User: A phenylalanine sits on an exposed strand of this fibronectin type-III domain from human usherin, with an acidic residue a short way along on either side. How does the starting antibody Fv meet that surface?

Target: PEGIPSPELFSDTPTSVIISWQPPTHPNGLVENFTIERRVKGKEEVTTLVTLPRSHSMRFIDKTSALSPWTKYEYRVLMSTLHGGTNSSAWVEVTTRPS

Starting Fv: VH: QVQLVQSGAEVKKPGASVKVSCKASGYKSKRSYYHWVRQAPGQGLEWMGRIMWDKRDIKYAPRLQDRVTMTRDTSTSTVYMELSSLRSEDTAVYYCARTLSNVILYWGQGTTVTVSS VL: DVVMTQSPLSLPVTLGQPASISCKSSQSLLNSDGYDNVNWFQQRPGQSPRRLIYWVFNQASGVPDRFSGSGSGTDFTLKISRVEAEDVGVYYCMQNRQEQMTFGQGTRLEIK

The predicted pose of the binder on its target:
Amino acid sequence: PEGIPSPELFSDTPTSVIISWQPPTHPNGLVENFTIERRVKGKEEVTTLVTLPRSHSMRFIDKTSALSPWTKYEYRVLMSTLHGGTNSSAWVEVTTRPS
Amino acid sequence: QVQLVQSGAEVKKPGASVKVSCKASGYKSKRSYYHWVRQAPGQGLEWMGRIMWDKRDIKYAPRLQDRVTMTRDTSTSTVYMELSSLRSEDTAVYYCARTLSNVILYWGQGTTVTVSS
Amino acid sequence: DVVMTQSPLSLPVTLGQPASISCKSSQSLLNSDGYDNVNWFQQRPGQSPRRLIYWVFNQASGVPDRFSGSGSGTDFTLKISRVEAEDVGVYYCMQNRQEQMTFGQGTRLEIK
């Protein structure tokens, strides 16, 4: 399997989430970028938070004003390779801290 | 809410060993590191080493590498730091700290170790 | 080994006034984005260190807005916009590249 391992998530404040990921162990081509996506648990709408170049560290903090305290969100990481392949991790759930 | 709970204070004689425990609650990340940091009375913080939760990725501070051993017990969610051949200058408060992606998420409450004749 | 050097080591401040603490590393801490390697902590007398700032700029949970971090490369700063009595304690910078920590010497903040 060539999928991306699921990211690890930590809600540091009621409106922020630290996202930490790893590249797949056997990437199928040269990695070009990583994209972070978020959705509210139970909703289909997906928000693209950022696309980061391969040279970026594999961590990001989501501090958008869209995050509510004590709320379940899901995040995933997508990896795109030079020749157009895009793979995604599974969605991983996190609950933001209460106010 | 305390995420890291350390064992109680210890009094030791020179030449003995001490083993301090740090019990983690909740989240168990394969990529988390547990660090040990000590602070002698009136002094700054000194890093002793770290261990990764899910594999033997261990690194010790060079100054202490001959005397320190770090282990973990996954069944009890506990990490341990053992320091041998104790000297009076090892008198300090010993802290564990849990990190993810180079961020310290939690500090333990500290364990006072006193080495005296 | 990366050496972190703080200044000043002693910082008497008048209540309500700003305070600034500098931390310099012996090596550039920039990688591709650089900023995830520097953390700041507060230690009140008799207590464990408390997180203030991580990844150079990000306030930890429960930290008042008057605390902020800045810097890049080798030069990093912690600022307190208006010092309050509860801010007394020792402040440490720390780098954690490859999960190998080194700490600054600490800056003792006191109300004069």
């Amino acid at each position: 399997p060539e999928g991306i391992p699921s990211p690890e998530l930590f809600s540091d404040t009621p409106t922020s989430v630290i996202i930490s990921w790893q590249p797949p162990t056997h990437p199928n081509g040269l990695v070009e970028n990583f994209t972070i996506e978020r959705r509210v648990k139970g909703k289909e709408e997906v928000t693209t938070l950022v696309t980061l170049p391969r040279s970026h560290s594999m961590r990001f903090i989501d501090k958008t004003s869209a995050l509510s305290p004590w709320t379940k969100y899901e995040y995933r990481v997508l990896m795109s390779t030079l020749h157009g392949g895009t793979n995604s991790s599974a969605w991983v759930e996190v609950t933001t801290r209460p106010s | 809410q305390v995420q890291l709970v350390q064992s109680g204070a210890e009094v030791k004689k020179p030449g003995a060993s001490v083993k301090v425990s740090c019990k983690a609650s909740g989240y168990k990340s394969k990529r988390s590191y547990y660090h040990w940091v000590r602070q002698a009375p009136g002094q700054g913080l000194e890093w002793m080493g770290r261990i990764m939760w899910d594999k033997r990725d261990i690194k010790y501070a060079p100054r202490l590498q001959d005397r320190v051993t770090m282990t973990r017990d996954t069944s009890t969610s506990t990490v341990y730091m053992e320091l041998s051949s104790l000297r009076s200058e090892d008198t300090a408060v010993y802290y564990c700290a849990r990190t993810l992606s180079n961020v310290i998420l939690y500090w333990g409450q500290g364990t006072t170790v006193t080495v005296s004749s | 080994d990366v050496v972190m050097t703080q200044s000043p080591l002693s910082l008497p401040v008048t209540l309500g006034q700003p305070a600034s603490i500098s931390c310099k590393s012996s090596q550039s801490l920039l990688n591709s984005d650089g900023y995830d390697n520097v953390n700041w902590f507060q230690q009140r007398p008799g207590q464990s260190p408390r997180r203030l700032i991580y990844w150079v700029f990000n306030q930890a949970s429960g930290v008042p807005d008057r605390f902020s971090g800045s810097g890049s490369g080798t030069d990093f700063t912690l600022k307190i916009s208006r010092v309050e009595a509860e801010d007394v304690g020792v402040y440490y910078c720390m780098q954690n590249r490859q999960e190998q920590m080194t700490f600054g010497q600490g800056t003792r903040l006191e109300i004069k």

Reply: Every structure and outcome here is a computed prediction, untested by experiment. Numbering runs sequentially along each chain, not by an antibody scheme, and binder residues are marked heavy or light.

That phenylalanine, target Phe10, lies against heavy Leu105 and Tyr106, while heavy Tyr27, Ser29 and Arg31 gather around target Glu8. The light chain reaches target Asp12, Ile18 and parts of the stretch from Ser55 to Lys63.

User: What happens with heavy Leu100Trp and light Asn58Asp?

Reply: This variant is predicted to bind far worse than the start. Heavy Leu100 originally touches target Glu8 and Ser20, and light Asn58 hydrogen-bonds to target Lys63. No reliable pose emerges afterward, so neither swap can be singled out.

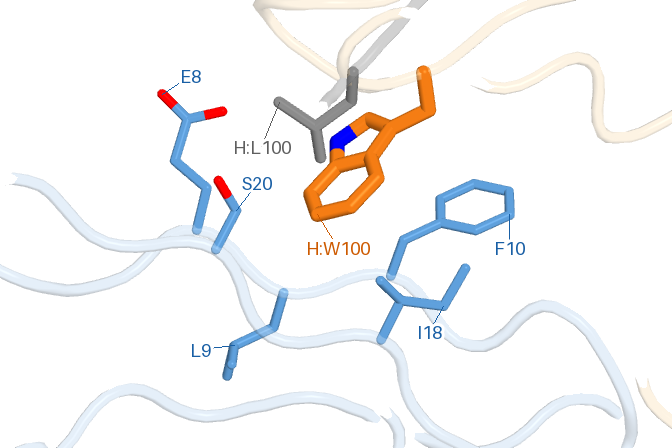
Heavy Leu100Trp near target Glu8, Phe10 and Ser20, with the old side chain gray, the new one orange and target residues blue. Dashes in these pictures mark polar contacts in a single prediction; the text follows the consensus of the predictions, so the two can differ.

User: And light Ser32Lys alone?

Reply: The modelled interaction gets much weaker. The serine, in CDR-L1, hydrogen-bonds to the backbone of target Ser55, and the lysine variant cannot be placed with confidence. The starting pose may depend on that bond or lack room for a longer side chain.

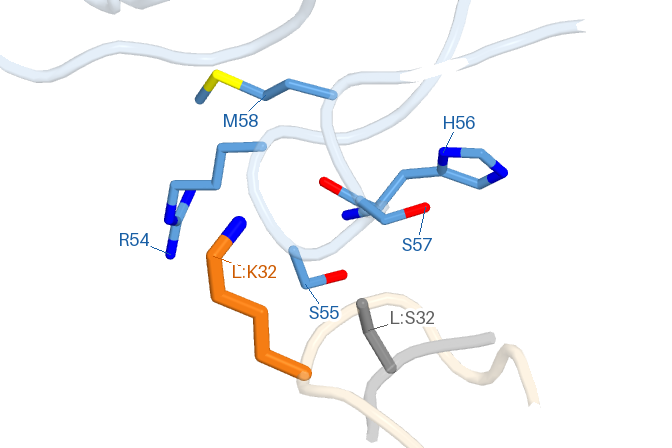
Light Ser32Lys laid onto the earlier pose, beside target Ser55, His56 and Ser57.

User: How about heavy Arg31Ser with light Asp33Thr?

Reply: The pair is computed to be strongly unfavorable. Heavy Arg31 forms a salt bridge with target Glu8, while light Asp33 touches target His56 and hydrogen-bonds to Ser57. Both swaps remove a charge, but the new pose is too uncertain to show which matters.

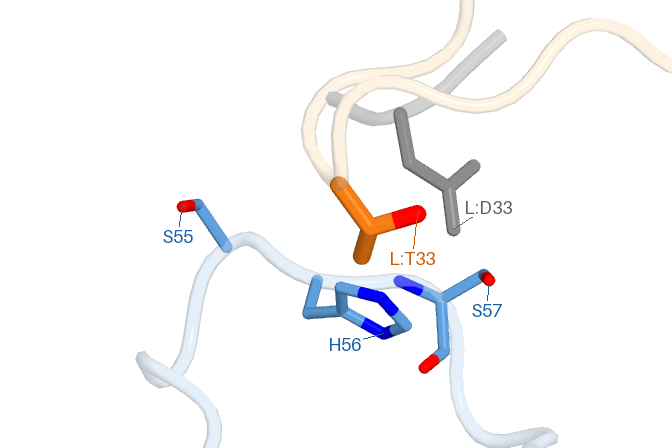
Light Asp33Thr overlaid on the earlier pose, with target Ser55, His56 and Ser57.

User: What do heavy Arg31Tyr and heavy Ser101Val do together?

Reply: Predicted binding is about the same, so the start remains the current lead. The tyrosine rests against target Glu8 without the arginine's salt bridge. The valine, in CDR-H3, touches target Ser20 and Arg59, where the serine makes hydrogen bonds. Those polar links may be dispensable, or the swaps may offset each other.

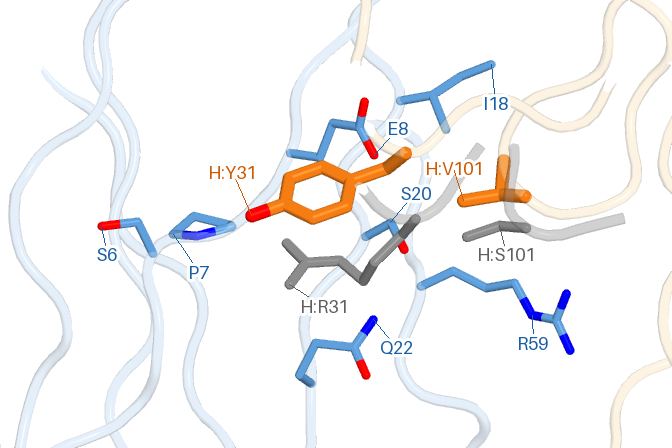
Heavy Arg31Tyr and Ser101Val with target Glu8, Ser20, Gln22 and Arg59.

User: And heavy Tyr27Arg with light Asp33Pro?

Reply: This combination is predicted to bind much worse. It replaces hydrogen-bond partners of target Glu8 and Ser57, respectively, and yields no trustworthy pose. Proline could also distort CDR-L1, though its effect cannot be separated from the arginine's.

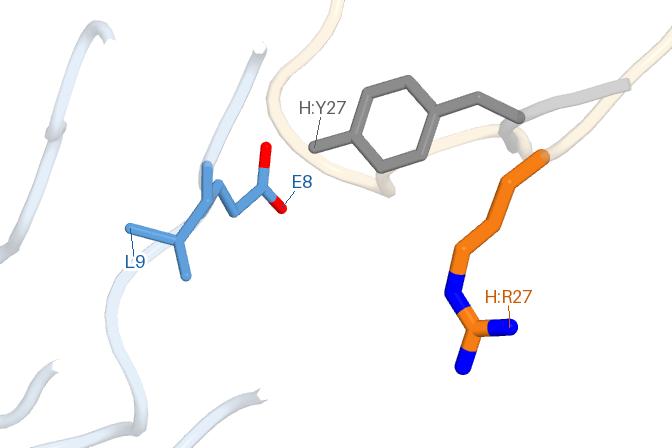
Heavy Tyr27Arg laid onto the earlier pose, near target Glu8 and Leu9.

User: What about heavy Ser101Val with light Phe57Asp?

Reply: The modelled interaction gets stronger, making this the current lead. Heavy Val101 trades the serine's hydrogen bonds for a seat against target Glu8, Phe10, Ile18 and Ser20, a partly nonpolar patch that plausibly suits it. Neighbors rearrange: heavy Val2 and Tyr27 reach target Phe10 as heavy Leu105 leaves it. Light position 57 has no steady target contact before or after, but could act indirectly, so the gain belongs to the pair.

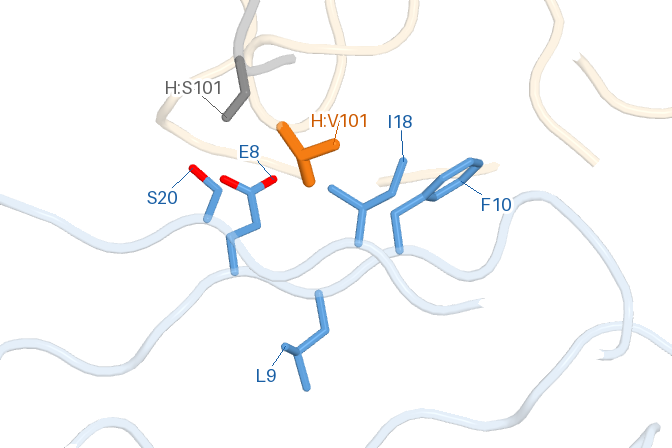
Heavy Ser101Val, with the old binder laid onto the new pose, among target Glu8, Phe10, Ile18 and Ser20.

User: On that lead, how do heavy Leu100Trp and light Ser32Lys fare?

Reply: Together they are computed to be favorable, and both carry forward. Where the leucine touches target Phe10, the tryptophan spreads over Glu8, Leu9, Phe10, Ile18 and Ser20 and hydrogen-bonds to Glu8. Heavy Val101 gains a backbone hydrogen bond to target Arg59, and heavy Leu105 returns to target Phe10.

Light Lys32 only grazes target Ser55 and His56. The serine it replaces has no steady contact in this lead, which may explain why the swap is now tolerated. Both swaps appear in much poorer variants of the start, so context evidently matters.

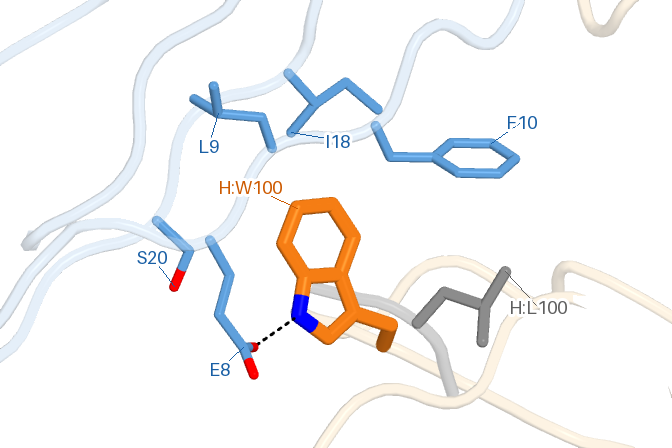
Heavy Leu100Trp with target Glu8, Leu9, Phe10, Ile18 and Ser20.

User: What does heavy Ser29Phe do?

Reply: It is predicted to bind better and becomes the current lead. This CDR-H1 position exchanges a hydrogen bond to target Glu8 for ring contact with Glu8 and Phe10. Heavy Arg31 loses its salt bridge too, suggesting that covering this surface is worth more than those exposed polar links.

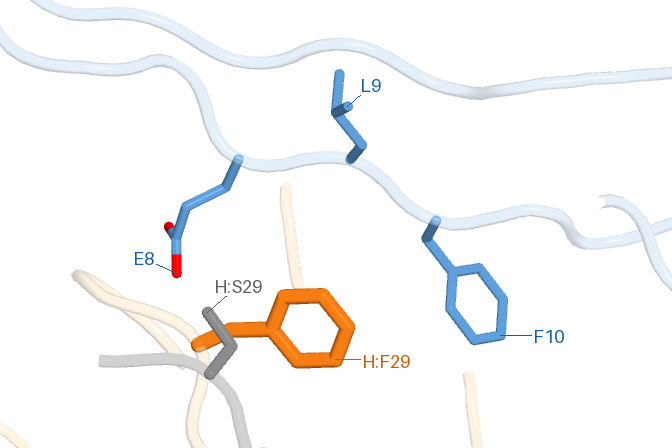
Heavy Ser29Phe beside target Glu8, Leu9 and Phe10.

User: And light Asn58Trp with light Gln59Tyr?

Reply: The modelled interaction becomes far weaker than the current lead's. Light Asn58 hydrogen-bonds to target Lys63, and light Gln59 brushes target Asp12 and Thr13. Bulky rings may fit this polar edge poorly, but there is no dependable pose to confirm it.

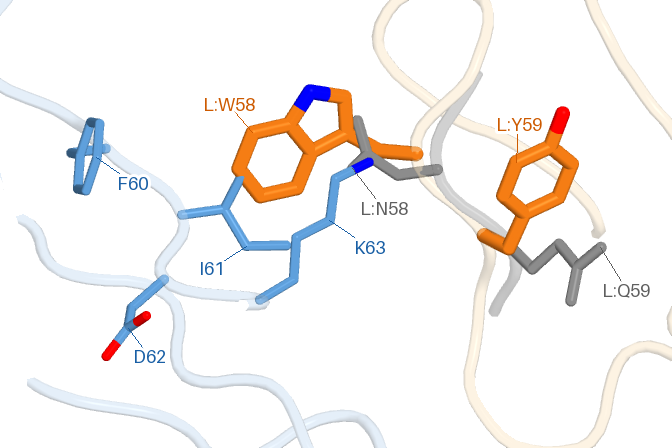
Light Asn58Trp and Gln59Tyr overlaid on the earlier pose, near target Ile61, Asp62 and Lys63.

User: How does light Trp55Ile turn out?

Reply: That swap is computed to be highly unfavorable. The CDR-L2 tryptophan spans target Arg59 and Ile61, whereas isoleucine reaches only Arg59. Heavy Asn102 and light Tyr35 also lose hydrogen bonds to that arginine. The ring's breadth seems to matter beyond simple hydrophobicity.

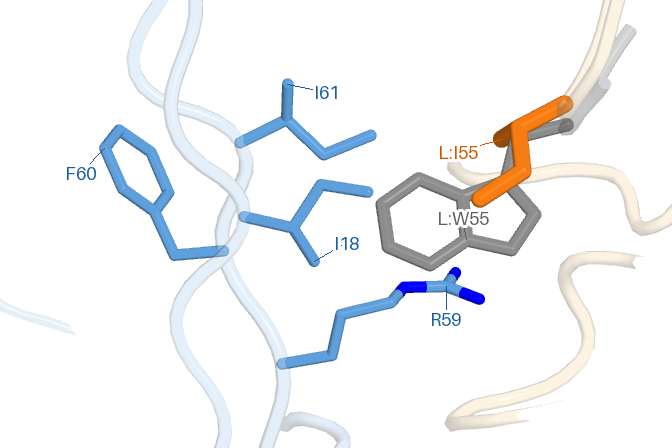
Light Trp55Ile with target Ile18, Arg59 and Ile61.

User: What about heavy Leu105Thr and light Asn31Gln?

Reply: The variant is predicted to bind worse. The smaller, more polar threonine gives up the leucine's contact with target Phe10, while light position 31 skims target Arg59 either way. Lost nonpolar contact is a plausible cause, although heavy Asn102 also loses its bond to target Arg59.

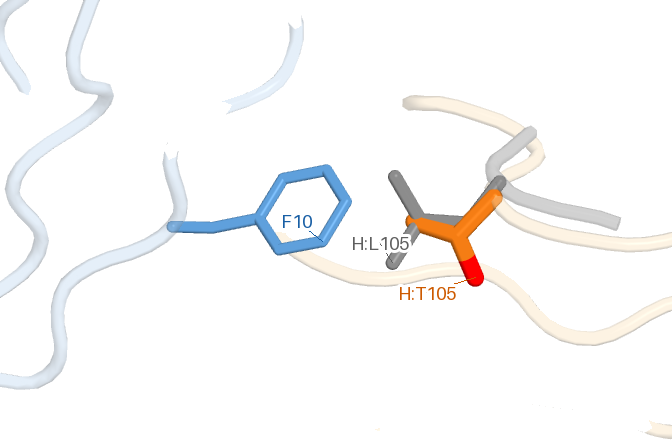
Heavy Leu105Thr next to target Phe10.

User: And heavy Tyr27Lys with heavy Arg31Ser?

Reply: Here the modelled interaction gets weaker. The lysine hydrogen-bonds to the backbone of target Leu9, where the tyrosine merely grazes Glu8, but the serine drops the arginine's contact with target Gln22. Light Tyr35 also loses its backbone bond to target Arg59. The new bonding apparently does not compensate.

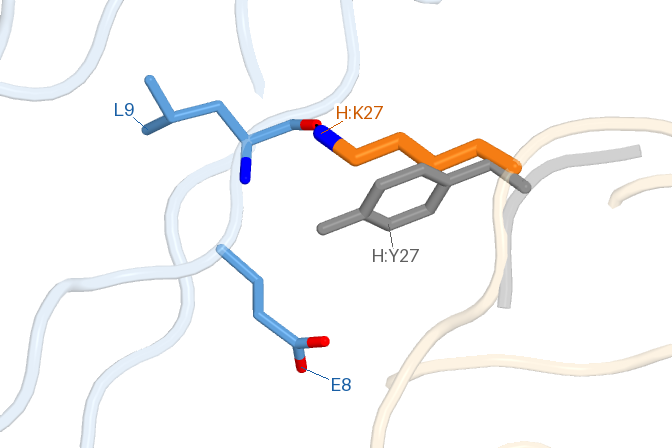
Heavy Tyr27Lys near target Glu8 and Leu9.

User: What comes of heavy Arg31Phe with heavy Trp100Phe?

Reply: Much worse binding is predicted. Heavy Phe100 meets the same target residues as the tryptophan, and heavy Phe31 still touches target Gln22 while adding a backbone bond to Glu8. Heavy Lys30 stops leaning on target Glu8, but the contacts do not explain so large a drop.

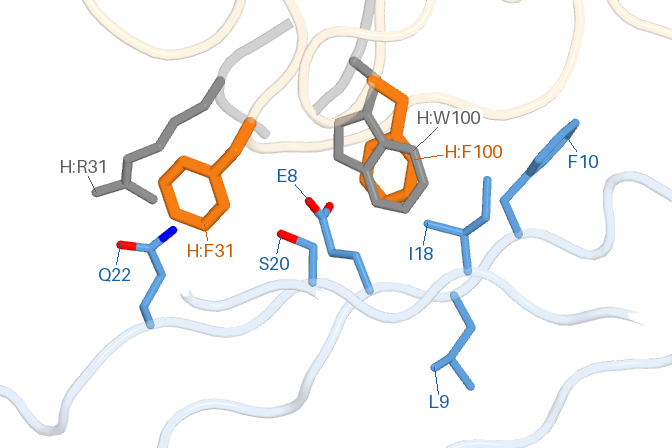
Heavy Trp100Phe and Arg31Phe with target Glu8, Phe10, Ile18, Ser20 and Gln22.

User: How about heavy Arg31Gly and heavy Leu105Phe?

Reply: These swaps are computed to be very unfavorable. Glycine loses the contact with target Gln22, while phenylalanine keeps target Phe10 and adds Ile18. A looser CDR-H1 or crowding by the ring could be responsible.

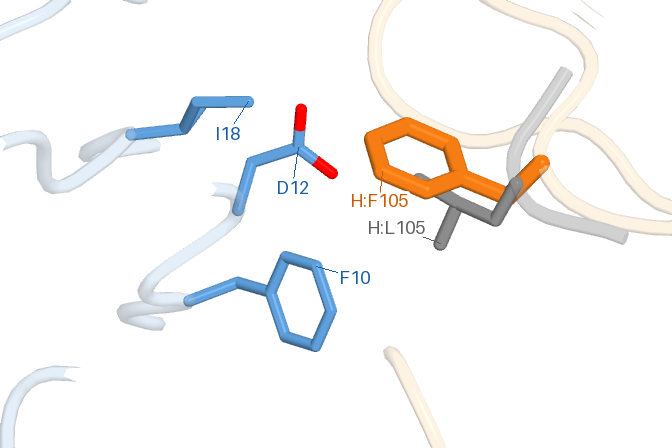
Heavy Leu105Phe beside target Phe10, Asp12 and Ile18.

User: And light Tyr54Arg?

Reply: It is predicted to bind far worse. This framework tyrosine hydrogen-bonds to target Asp12 and lies against Ile18 and Ile61. With arginine, no convincing pose emerges. Although it could pair with an aspartate, it probably cannot replace a ring resting on isoleucines.

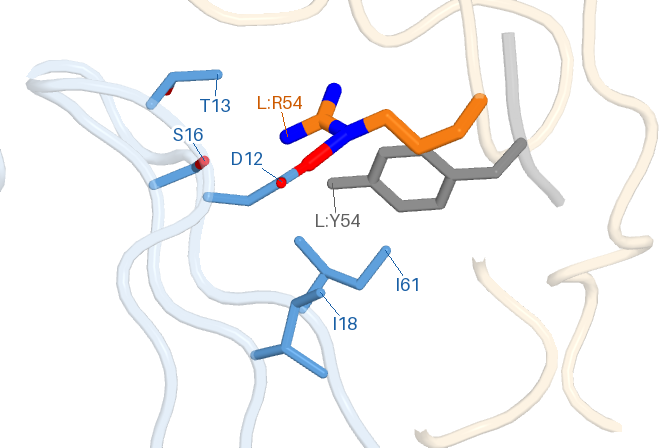
Light Tyr54Arg with target Asp12, Ile18 and Ile61.

User: Which design comes out best overall?

Reply: The one carrying heavy Ser29Phe, Leu100Trp and Ser101Val with light Ser32Lys and Phe57Asp. It is predicted to bind far better than the start, with moderate confidence in the modelled interface.

Final Fv: VH: QVQLVQSGAEVKKPGASVKVSCKASGYKFKRSYYHWVRQAPGQGLEWMGRIMWDKRDIKYAPRLQDRVTMTRDTSTSTVYMELSSLRSEDTAVYYCARTWVNVILYWGQGTTVTVSS VL: DVVMTQSPLSLPVTLGQPASISCKSSQSLLNKDGYDNVNWFQQRPGQSPRRLIYWVDNQASGVPDRFSGSGSGTDFTLKISRVEAEDVGVYYCMQNRQEQMTFGQGTRLEIK

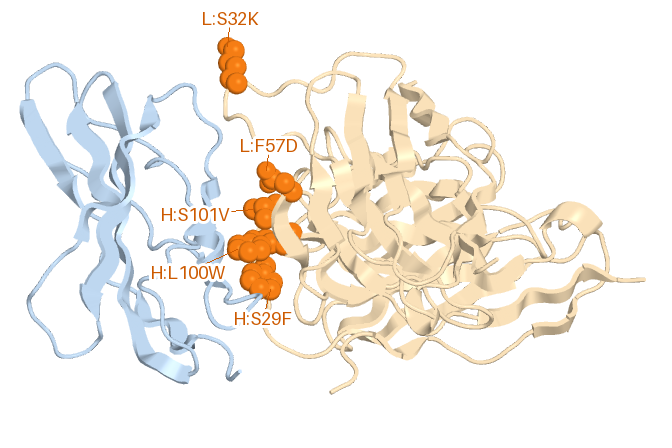
The whole final complex, with the target pale blue, the binder pale orange and side chains that differ from the start as orange spheres.

User: So what does this target want from a binder?

Reply: The predictions favor nonpolar cover over target Glu8, Phe10, Ile18 and Ser20, supplied by aromatic heavy Phe29 and Trp100 and aliphatic heavy Leu105. Of the retained swaps, only heavy Ser29Phe shows its benefit alone. Alongside, they favor broad rings at light Tyr54 and Trp55 over target Ile61, with compact heavy Val101 against target Arg59.

Polar partners complete the modelled interface: heavy Asn102, light Asn37 and the light Tyr35 backbone for target Arg59, light Asp33 for target Ser57, light Asn58 for target Lys63, and light Arg51 and Tyr54 for target Asp12.

The predictions argue against arginine at light 54 and isoleucine at light 55. Less certainly, since the swaps come in pairs, they discourage replacing light Asp33 or Asn58, or heavy Arg31, Trp100 or Leu105 in the final design. They also favor judging each swap in its surroundings, since one that fares badly in one design can be part of a gain in another.